# Replacements in a minibinder against a Chryseobacterium C39 peptidase

The target was a cysteine peptidase family C39 domain-containing protein from Chryseobacterium.

Target sequence: MSCAAACLRQLAKDNGMEFEEEIIRNFARTTEETGTYPDGMIDAMKEIFKDFNIDFGMKFNPKMTDIDMAKKLSEEGSWVAFVLPKNSSTQHAIIVDKIIDNKVYVRDPWPSIDSKKGTIGIMDLDEFEYIWKYAQNWCFRVINKK

Starting binder: MTKEERQREILRRFGEMLAEYDDRAENDPNFSQDDAEAYIREMSRLFRESGDLELSRRNLIPH

Modelled complex:
């Protein structure tokens, strides 16, 4: 199951809105078999954040390195990345909150960590760059209120 | 069309669209978010079509 809807629920909460995850999965047309596709992410974000400007794409600025792009995005706010973790056959969605001293601070809705610590994680910037690139550098984010 | 022929056509089309997206994002000053969205939607459609071909679980992005 894709964790994209869980990321969007958290992003909505960051912006003062509460949605049940199942409602978000319906907006995104998420299935257990295939997860959430990028067009479904766009559709869900347009529903959830209809009063906000949103942004999305692969390689937001192809003239920047992936690391510089990730740092710039993180300075502008939290954003959803798709990543392909090593030894995983499935892409995963996480929220990137900040990058400080080559550490990436993330909210990861999947329980790959103790549940008491499972919503916040830290990974090396080099590891993030690798797994983000292998998922085509997807970014989804809320810019500002219209 | 055979399963293998469909798979090859899907991958060919996806590769073409990804290359066009990259080129336009870098070199086309008129490339808008609406244009980017159109590419994303068609690539997502191709991802879904490929699901019957065992590729959807790996998110058909070449490595």
């Amino acid at each position: 199951m894709s964790c994209a809807a869980a990321c969007l629920r958290q992003l909505a909460k960051d912006n003062g809105m509460e949605f049940e995850e199942e409602i978000i999965r319906n907006f995104a047309r998420t299935t257990e078999e295939t997860g959430t596709y990028p067009d479904g992410m766009i559709d869900a974000m347009k529903e959830i954040f209809k009063d906000f400007n949103i942004d999305f794409g692969m390689k937001f600025n192809p003239k920047m390195t992936d690391i510089d792009m990730a740092k710039k995005l993180s300075e502008e706010g939290s954003w959803v990345a798709f990543v392909l973790p090593k030894n995983s056959s499935t892409q995963h969605a996480i929220i990137v909150d900040k990058i400080i001293d080559n550490k990436v601070y993330v909210r990861d809705p999947w329980p790959s960590i103790d549940s008491k610590k499972g919503t916040i994680g830290i990974m090396d910037l080099d590891e993030f760059e690798y797994i983000w690139k292998y998922a085509q550098n997807w970014c989804f984010r809320v810019i500002n209120k219209k | 069309m055979t399963k293998e022929e469909r798979q090859r056509e899907i991958l060919r089309r996806f590769g073409e669209m990804l290359a066009e997206y990259d080129d336009r994002a870098e070199n086309d000053p008129n490339f808008s978010q609406d244009d980017a969205e159109a590419y994303i939607r068609e690539m997502s459609r191709l991802f879904r079509e490929s699901g019957d071909l065992e590729l959807s679980r790996r998110n058909l992005i070449p490595h």

All structures and binding effects described here were predicted by computation, not measured.

## S44K

Mutant S44K showed a large loss in predicted affinity against the starting binder, which remained the working design. In binder helix 2, S44 had rested against target D39 and hydrogen-bonded to its backbone. With lysine there, the binder could not be placed reliably. The long side chain probably did not fit where serine had approached so closely.

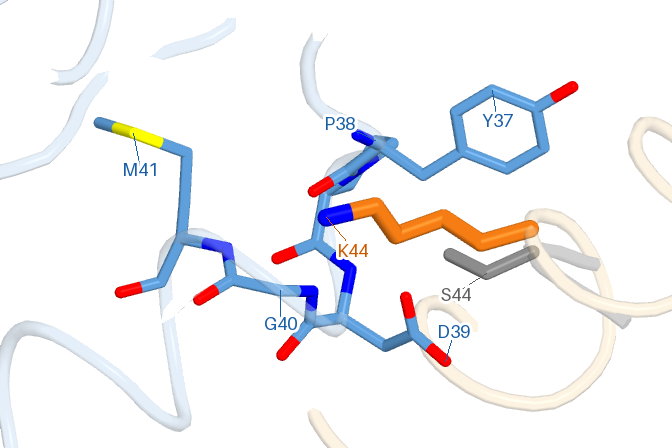
S44K laid onto the earlier pose, with the old side chain gray, the new one orange and target Y37, P38, D39, G40 and M41 blue. These views use one predicted model apiece and draw its polar contacts as dashes; only those that persist from model to model count as bonds in the text.

## R58S

The R58S replacement was about neutral for predicted affinity and was not kept. In binder helix 3, R58 had only grazed target L84, S88 and S89, while the serine settled against S89. The arginine apparently contributed little at this stage.

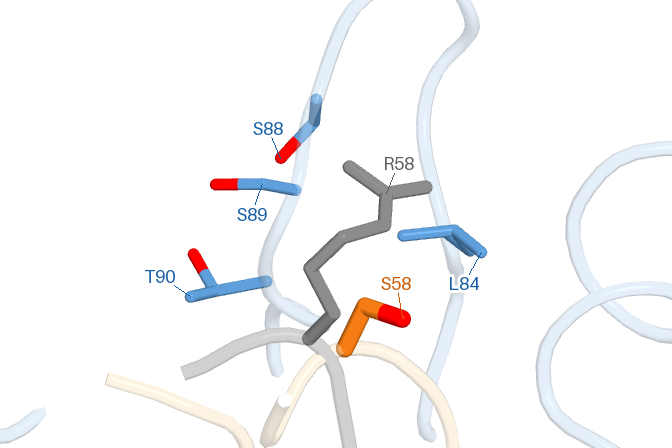
R58S beside target L84, S88, S89 and T90.

## E37R

Carrying E37R, the binder was predicted to bind far more weakly than the working design. In binder helix 2, E37 had lain against target I42 and F56 and formed a salt bridge with K46. The mutant had no dependable pose and was dropped. Reversing the charge likely turned attraction to target K46 into repulsion.

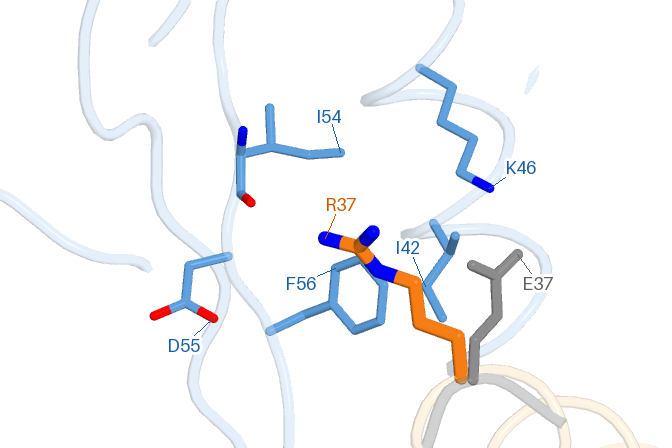
E37R laid onto the earlier pose, near target I42, K46 and F56.

## L18Q

The L18Q mutant seemed, as modelled, to bind about as strongly as the working design, which kept its leucine. In binder helix 1, L18 had leaned on target M58, whereas glutamine only brushed M58 and Q136. This hydrophobic contact looked dispensable.

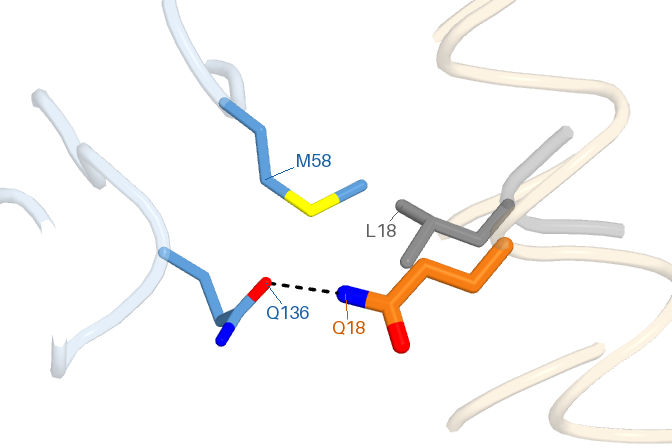
L18Q with target M58 and Q136.

## I40K

Mutant I40K gave a large drop in predicted affinity and was discarded. From binder helix 2, I40 had nestled among target P38, I42, F56 and W138. No trustworthy pose emerged for the lysine mutant, plausibly because burying a charge in this hydrophobic patch was too costly.

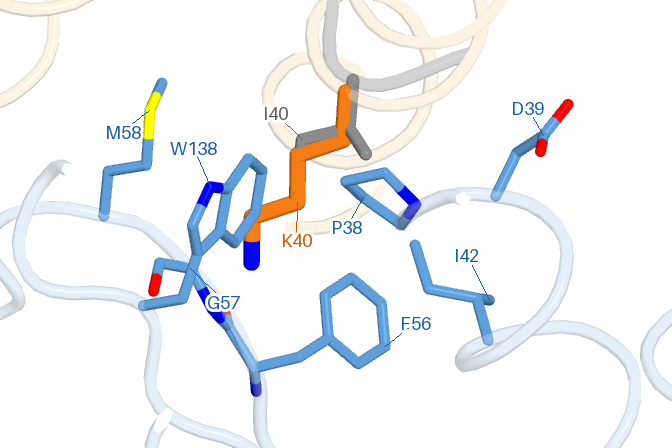
I40K laid onto the earlier pose, among target P38, I42, F56 and W138.

## E37I/P62E

The E37I/P62E replacements reduced predicted affinity and were not kept. Binder I37 still met target F56 but lacked glutamate's contact with I42 and salt bridge to K46. In the binder's C-terminal loop, P62 had had no steady partner, and E62 only skimmed target Y134.

The pose also shifted. Binder F14, I40 and R58 gained contacts with target Q136, D39 and L84, respectively, and binder R41 no longer sat near the like charge of target K46. Losing the salt bridge would fit both this result and E37R, but neither replacement was tested alone.

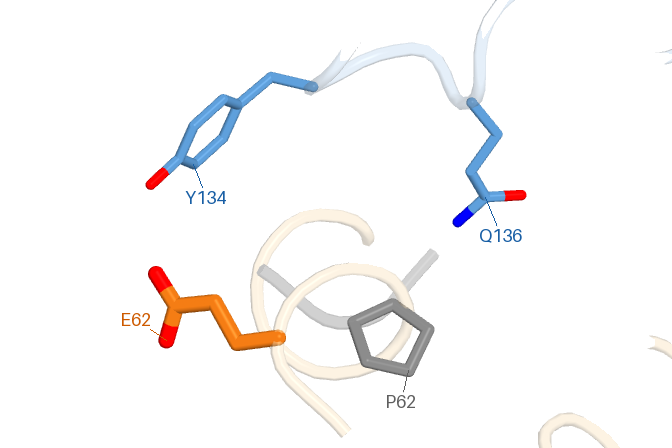
P62E near target Y134 and Q136.

## R57K/H63R

With R57K/H63R, the binder improved in predicted binding and became the working design. In binder helix 3, R57 had hydrogen-bonded to the backbone of target E33, whereas K57 only grazed target Y37. The binder's terminal H63 had made no steady contact, and R63 lightly touched target K59, K133 and N137. Elsewhere, binder F14 came to rest on target Q136. These modest contacts did not readily explain the gain, and neither replacement could be credited separately.

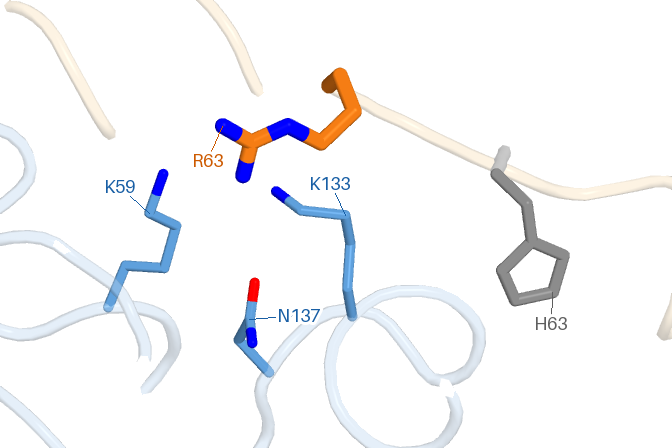
H63R near target K59, K133 and N137, with the old binder laid onto the new pose.

## L18K

The L18K mutant appeared to match the working design in predicted binding and was not adopted. Lysine lay against target M58 as leucine had, presumably through the hydrocarbon part of its side chain. Together with L18Q, this suggested a position exposed enough to accept a polar or charged tip.

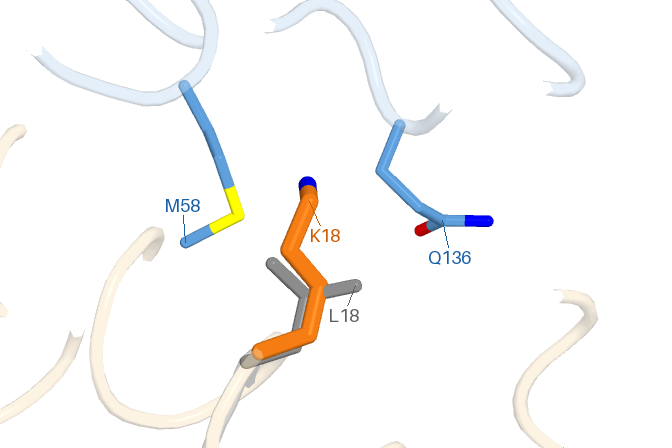
L18K with target M58 and Q136.

## F47Y

Mutant F47Y came out near parity in predicted affinity, so phenylalanine stayed. In binder helix 2, F47 had contacted target Y37 and Q136, while tyrosine contacted target Y37 and P38. Either ring seemed to serve, with no evident benefit from the hydroxyl.

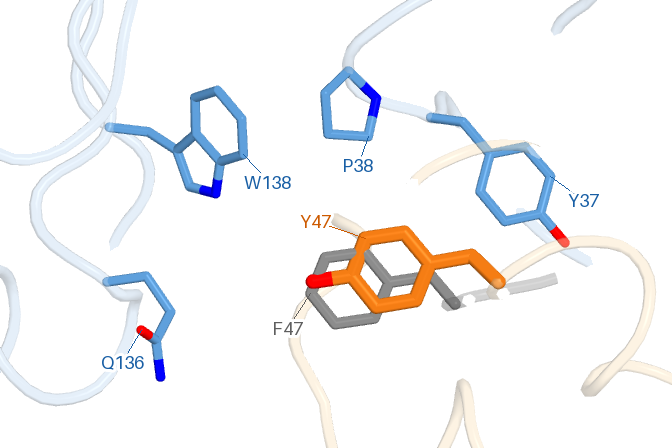
F47Y among target Y37, P38, Q136 and W138.

## Y21L

The Y21L replacement sharply reduced predicted affinity and was rejected. In binder helix 1, Y21 had pressed against target M58 and hydrogen-bonded to its backbone. Leucine, shorter and without a hydroxyl, scarcely reached M58. A new backbone hydrogen bond between binder P62 and target T36 did not compensate. Tyrosine's reach, its hydrogen bond or both probably anchored this helix.

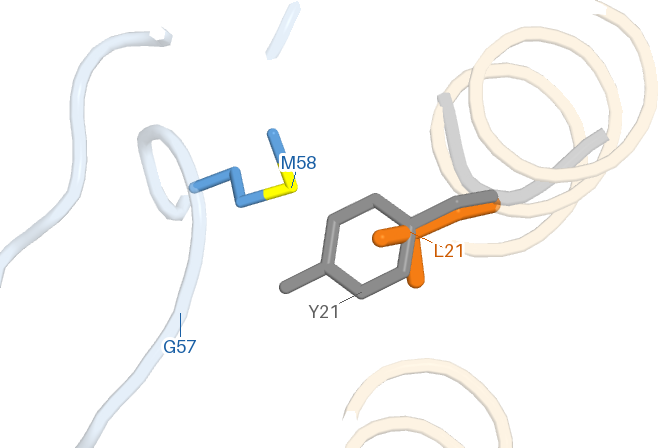
Y21L beside target G57 and M58.

## L53A

Carrying L53A, the binder was predicted to bind better and became the working design. In binder helix 3, L53 had had no lasting target contact, but alanine sat against target E33. Binder K57 gained a hydrogen bond to the E33 backbone, and binder L18 and R41 met target Q136 and D39, respectively, while binder F14 left Q136. The smaller side chain may have let helix 3 approach the target's E33 loop.

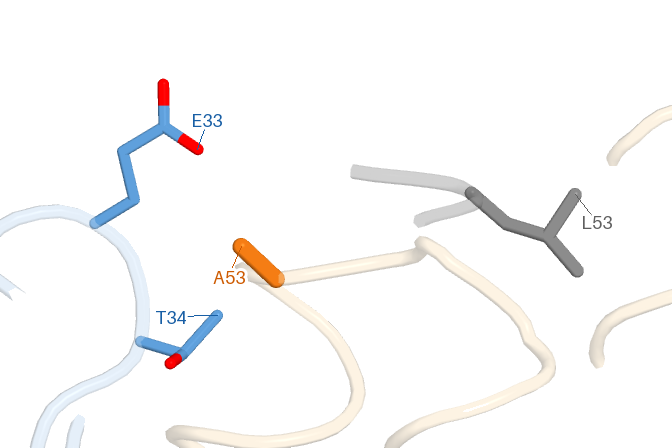
L53A beside target E33 and T34, with the old binder laid onto the new pose.

## I61S

The I61S mutant seemed, by prediction, to bind far more strongly than the working design. In the binder's C-terminal loop, I61 had lain along target T34, G35, T36 and Y37. Serine kept contact with T36 and Y37 and added a hydrogen bond to the T34 backbone. Binder F47 and A53 gained contacts with target Y37 and T34, respectively, and binder S56 hydrogen-bonded to Y37.

A small polar side chain likely suited this loop because it could pair with backbone groups that isoleucine could only cover. I61S joined L53A/R57K/H63R in the working design.

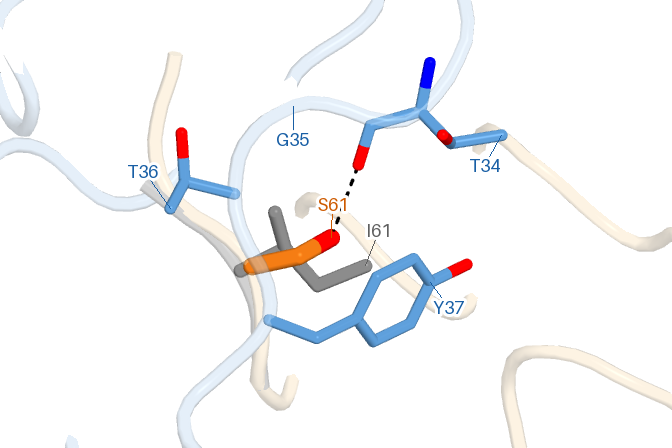
I61S along target T34, G35, T36 and Y37.

## R58Y

Mutant R58Y brought a large loss in predicted affinity and was dropped. By now, binder R58 hydrogen-bonded to the backbone of target S88, rested on S89 and bonded through its own backbone to Q91. Tyrosine met target Q136 instead. Binder A53 also lost target E33 and T34, and binder S56 lost its bond to target Y37.

Since serine had been tolerated here, albeit in the starting binder, the loss may have reflected the bulky ring displacing helix 3 more than a strict need for arginine.

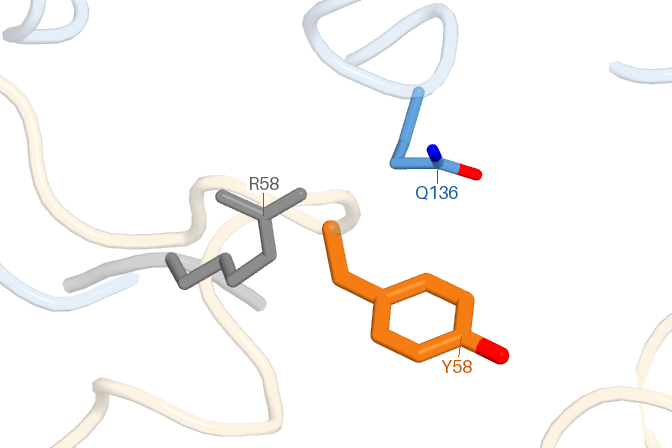
R58Y with target Q136, the old binder laid onto the new pose.

## E26D

The E26D replacement left predicted affinity about the same and was not kept. In binder helix 1, E26 had rested on target P62. Aspartate retained that contact and added a salt bridge to target K59, perhaps too exposed to water to be worth much.

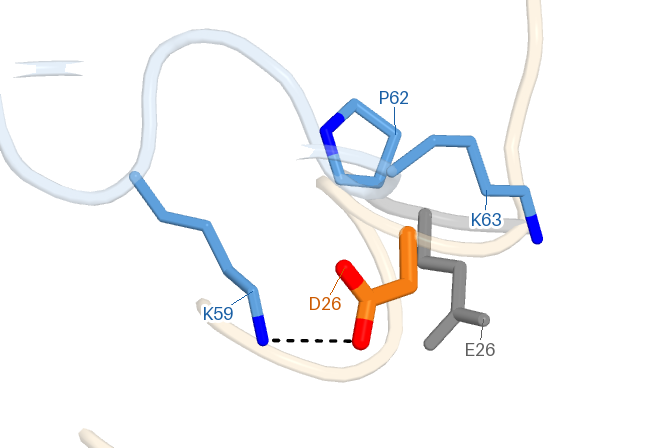
E26D near target K59, P62 and K63.

## P62A/R63I

With P62A/R63I, the binder was essentially unchanged in predicted binding, and the working design stood. Binder P62 had shared a backbone hydrogen bond with target T36 and contacted F82, Q91, H92 and A93. Alanine kept all but the A93 contact. Binder R63, by then lying on target W110 and bonded through its backbone to S2, gave way to an isoleucine that made backbone-to-backbone bonds with target C3 and Q91.

The backbones of binder L60 and S61 gained bonds to target Q91, while binder R58 lost its bonds to S88 and Q91, and binder A53 lost target T34. The gains and losses may have roughly cancelled.

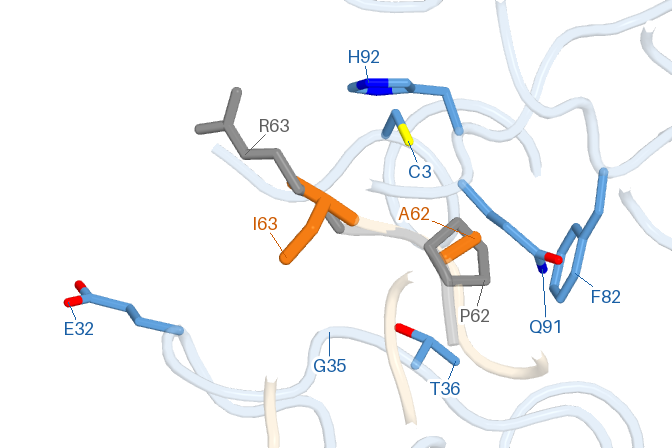
P62A/R63I among target C3, T36, F82, Q91 and H92.

## E26A

The E26A mutant appeared, as computed, to bind about as strongly as the working design and was not adopted. Alanine kept glutamate's contact with target P62, and it also touched target K63 and hydrogen-bonded to it through the binder backbone. Alongside E26D, this suggested that neither charge nor length mattered much here.

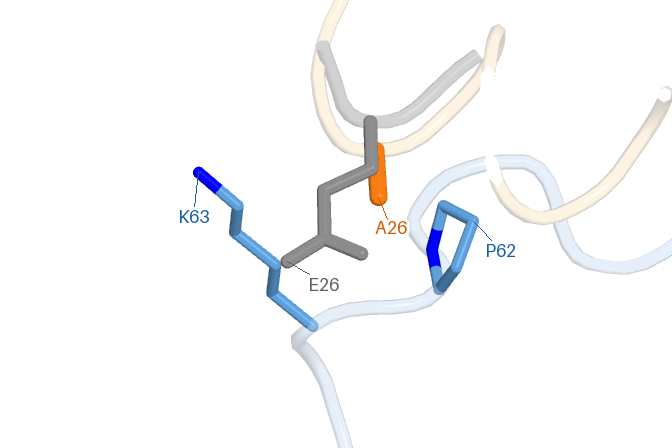
E26A beside target P62 and K63.

## L53A/R57K/I61S/H63R

The best design overall carried L53A/R57K/I61S/H63R. It was predicted to bind far better than the starting binder, and its interface was modelled with confidence.

Final binder: MTKEERQREILRRFGEMLAEYDDRAENDPNFSQDDAEAYIREMSRLFRESGDAELSKRNLSPR

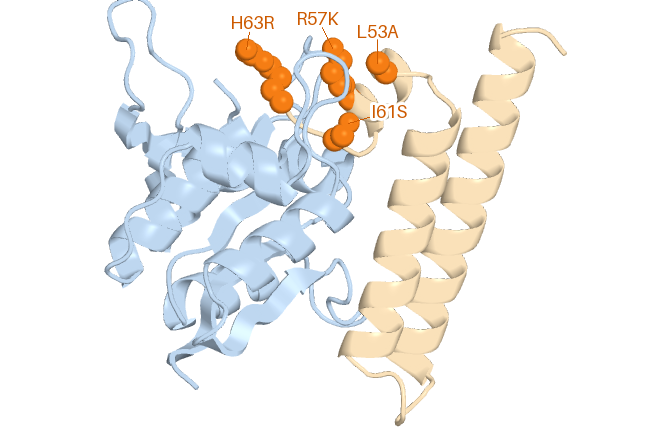
The final complex, with the target pale blue, the binder pale orange and the L53A/R57K/I61S/H63R side chains as orange spheres.

## What the target wanted from a binder

On binder helix 2, the predictions favored hydrophobic I40 in the patch of target P38, I42, F56 and W138, small S44 against target D39, and acidic E37 facing target K46. On helix 1, they favored Y21, which reached target M58 and its backbone. Toward the C-terminus, they favored small side chains along the target's E33 to Y37 loop: alanine at binder position 53 and, above all, a hydrogen-bonding serine at 61. Binder K57 and R63 were favored as a pair, with their separate roles unresolved.

Binder positions 18 and 26 tolerated the replacements tried, and 47 accepted phenylalanine or tyrosine. The choices to avoid, by these predictions, were a long positive side chain at binder position 37, 40 or 44, leucine in place of Y21, a bulky tyrosine at 58, and the E37I/P62E combination.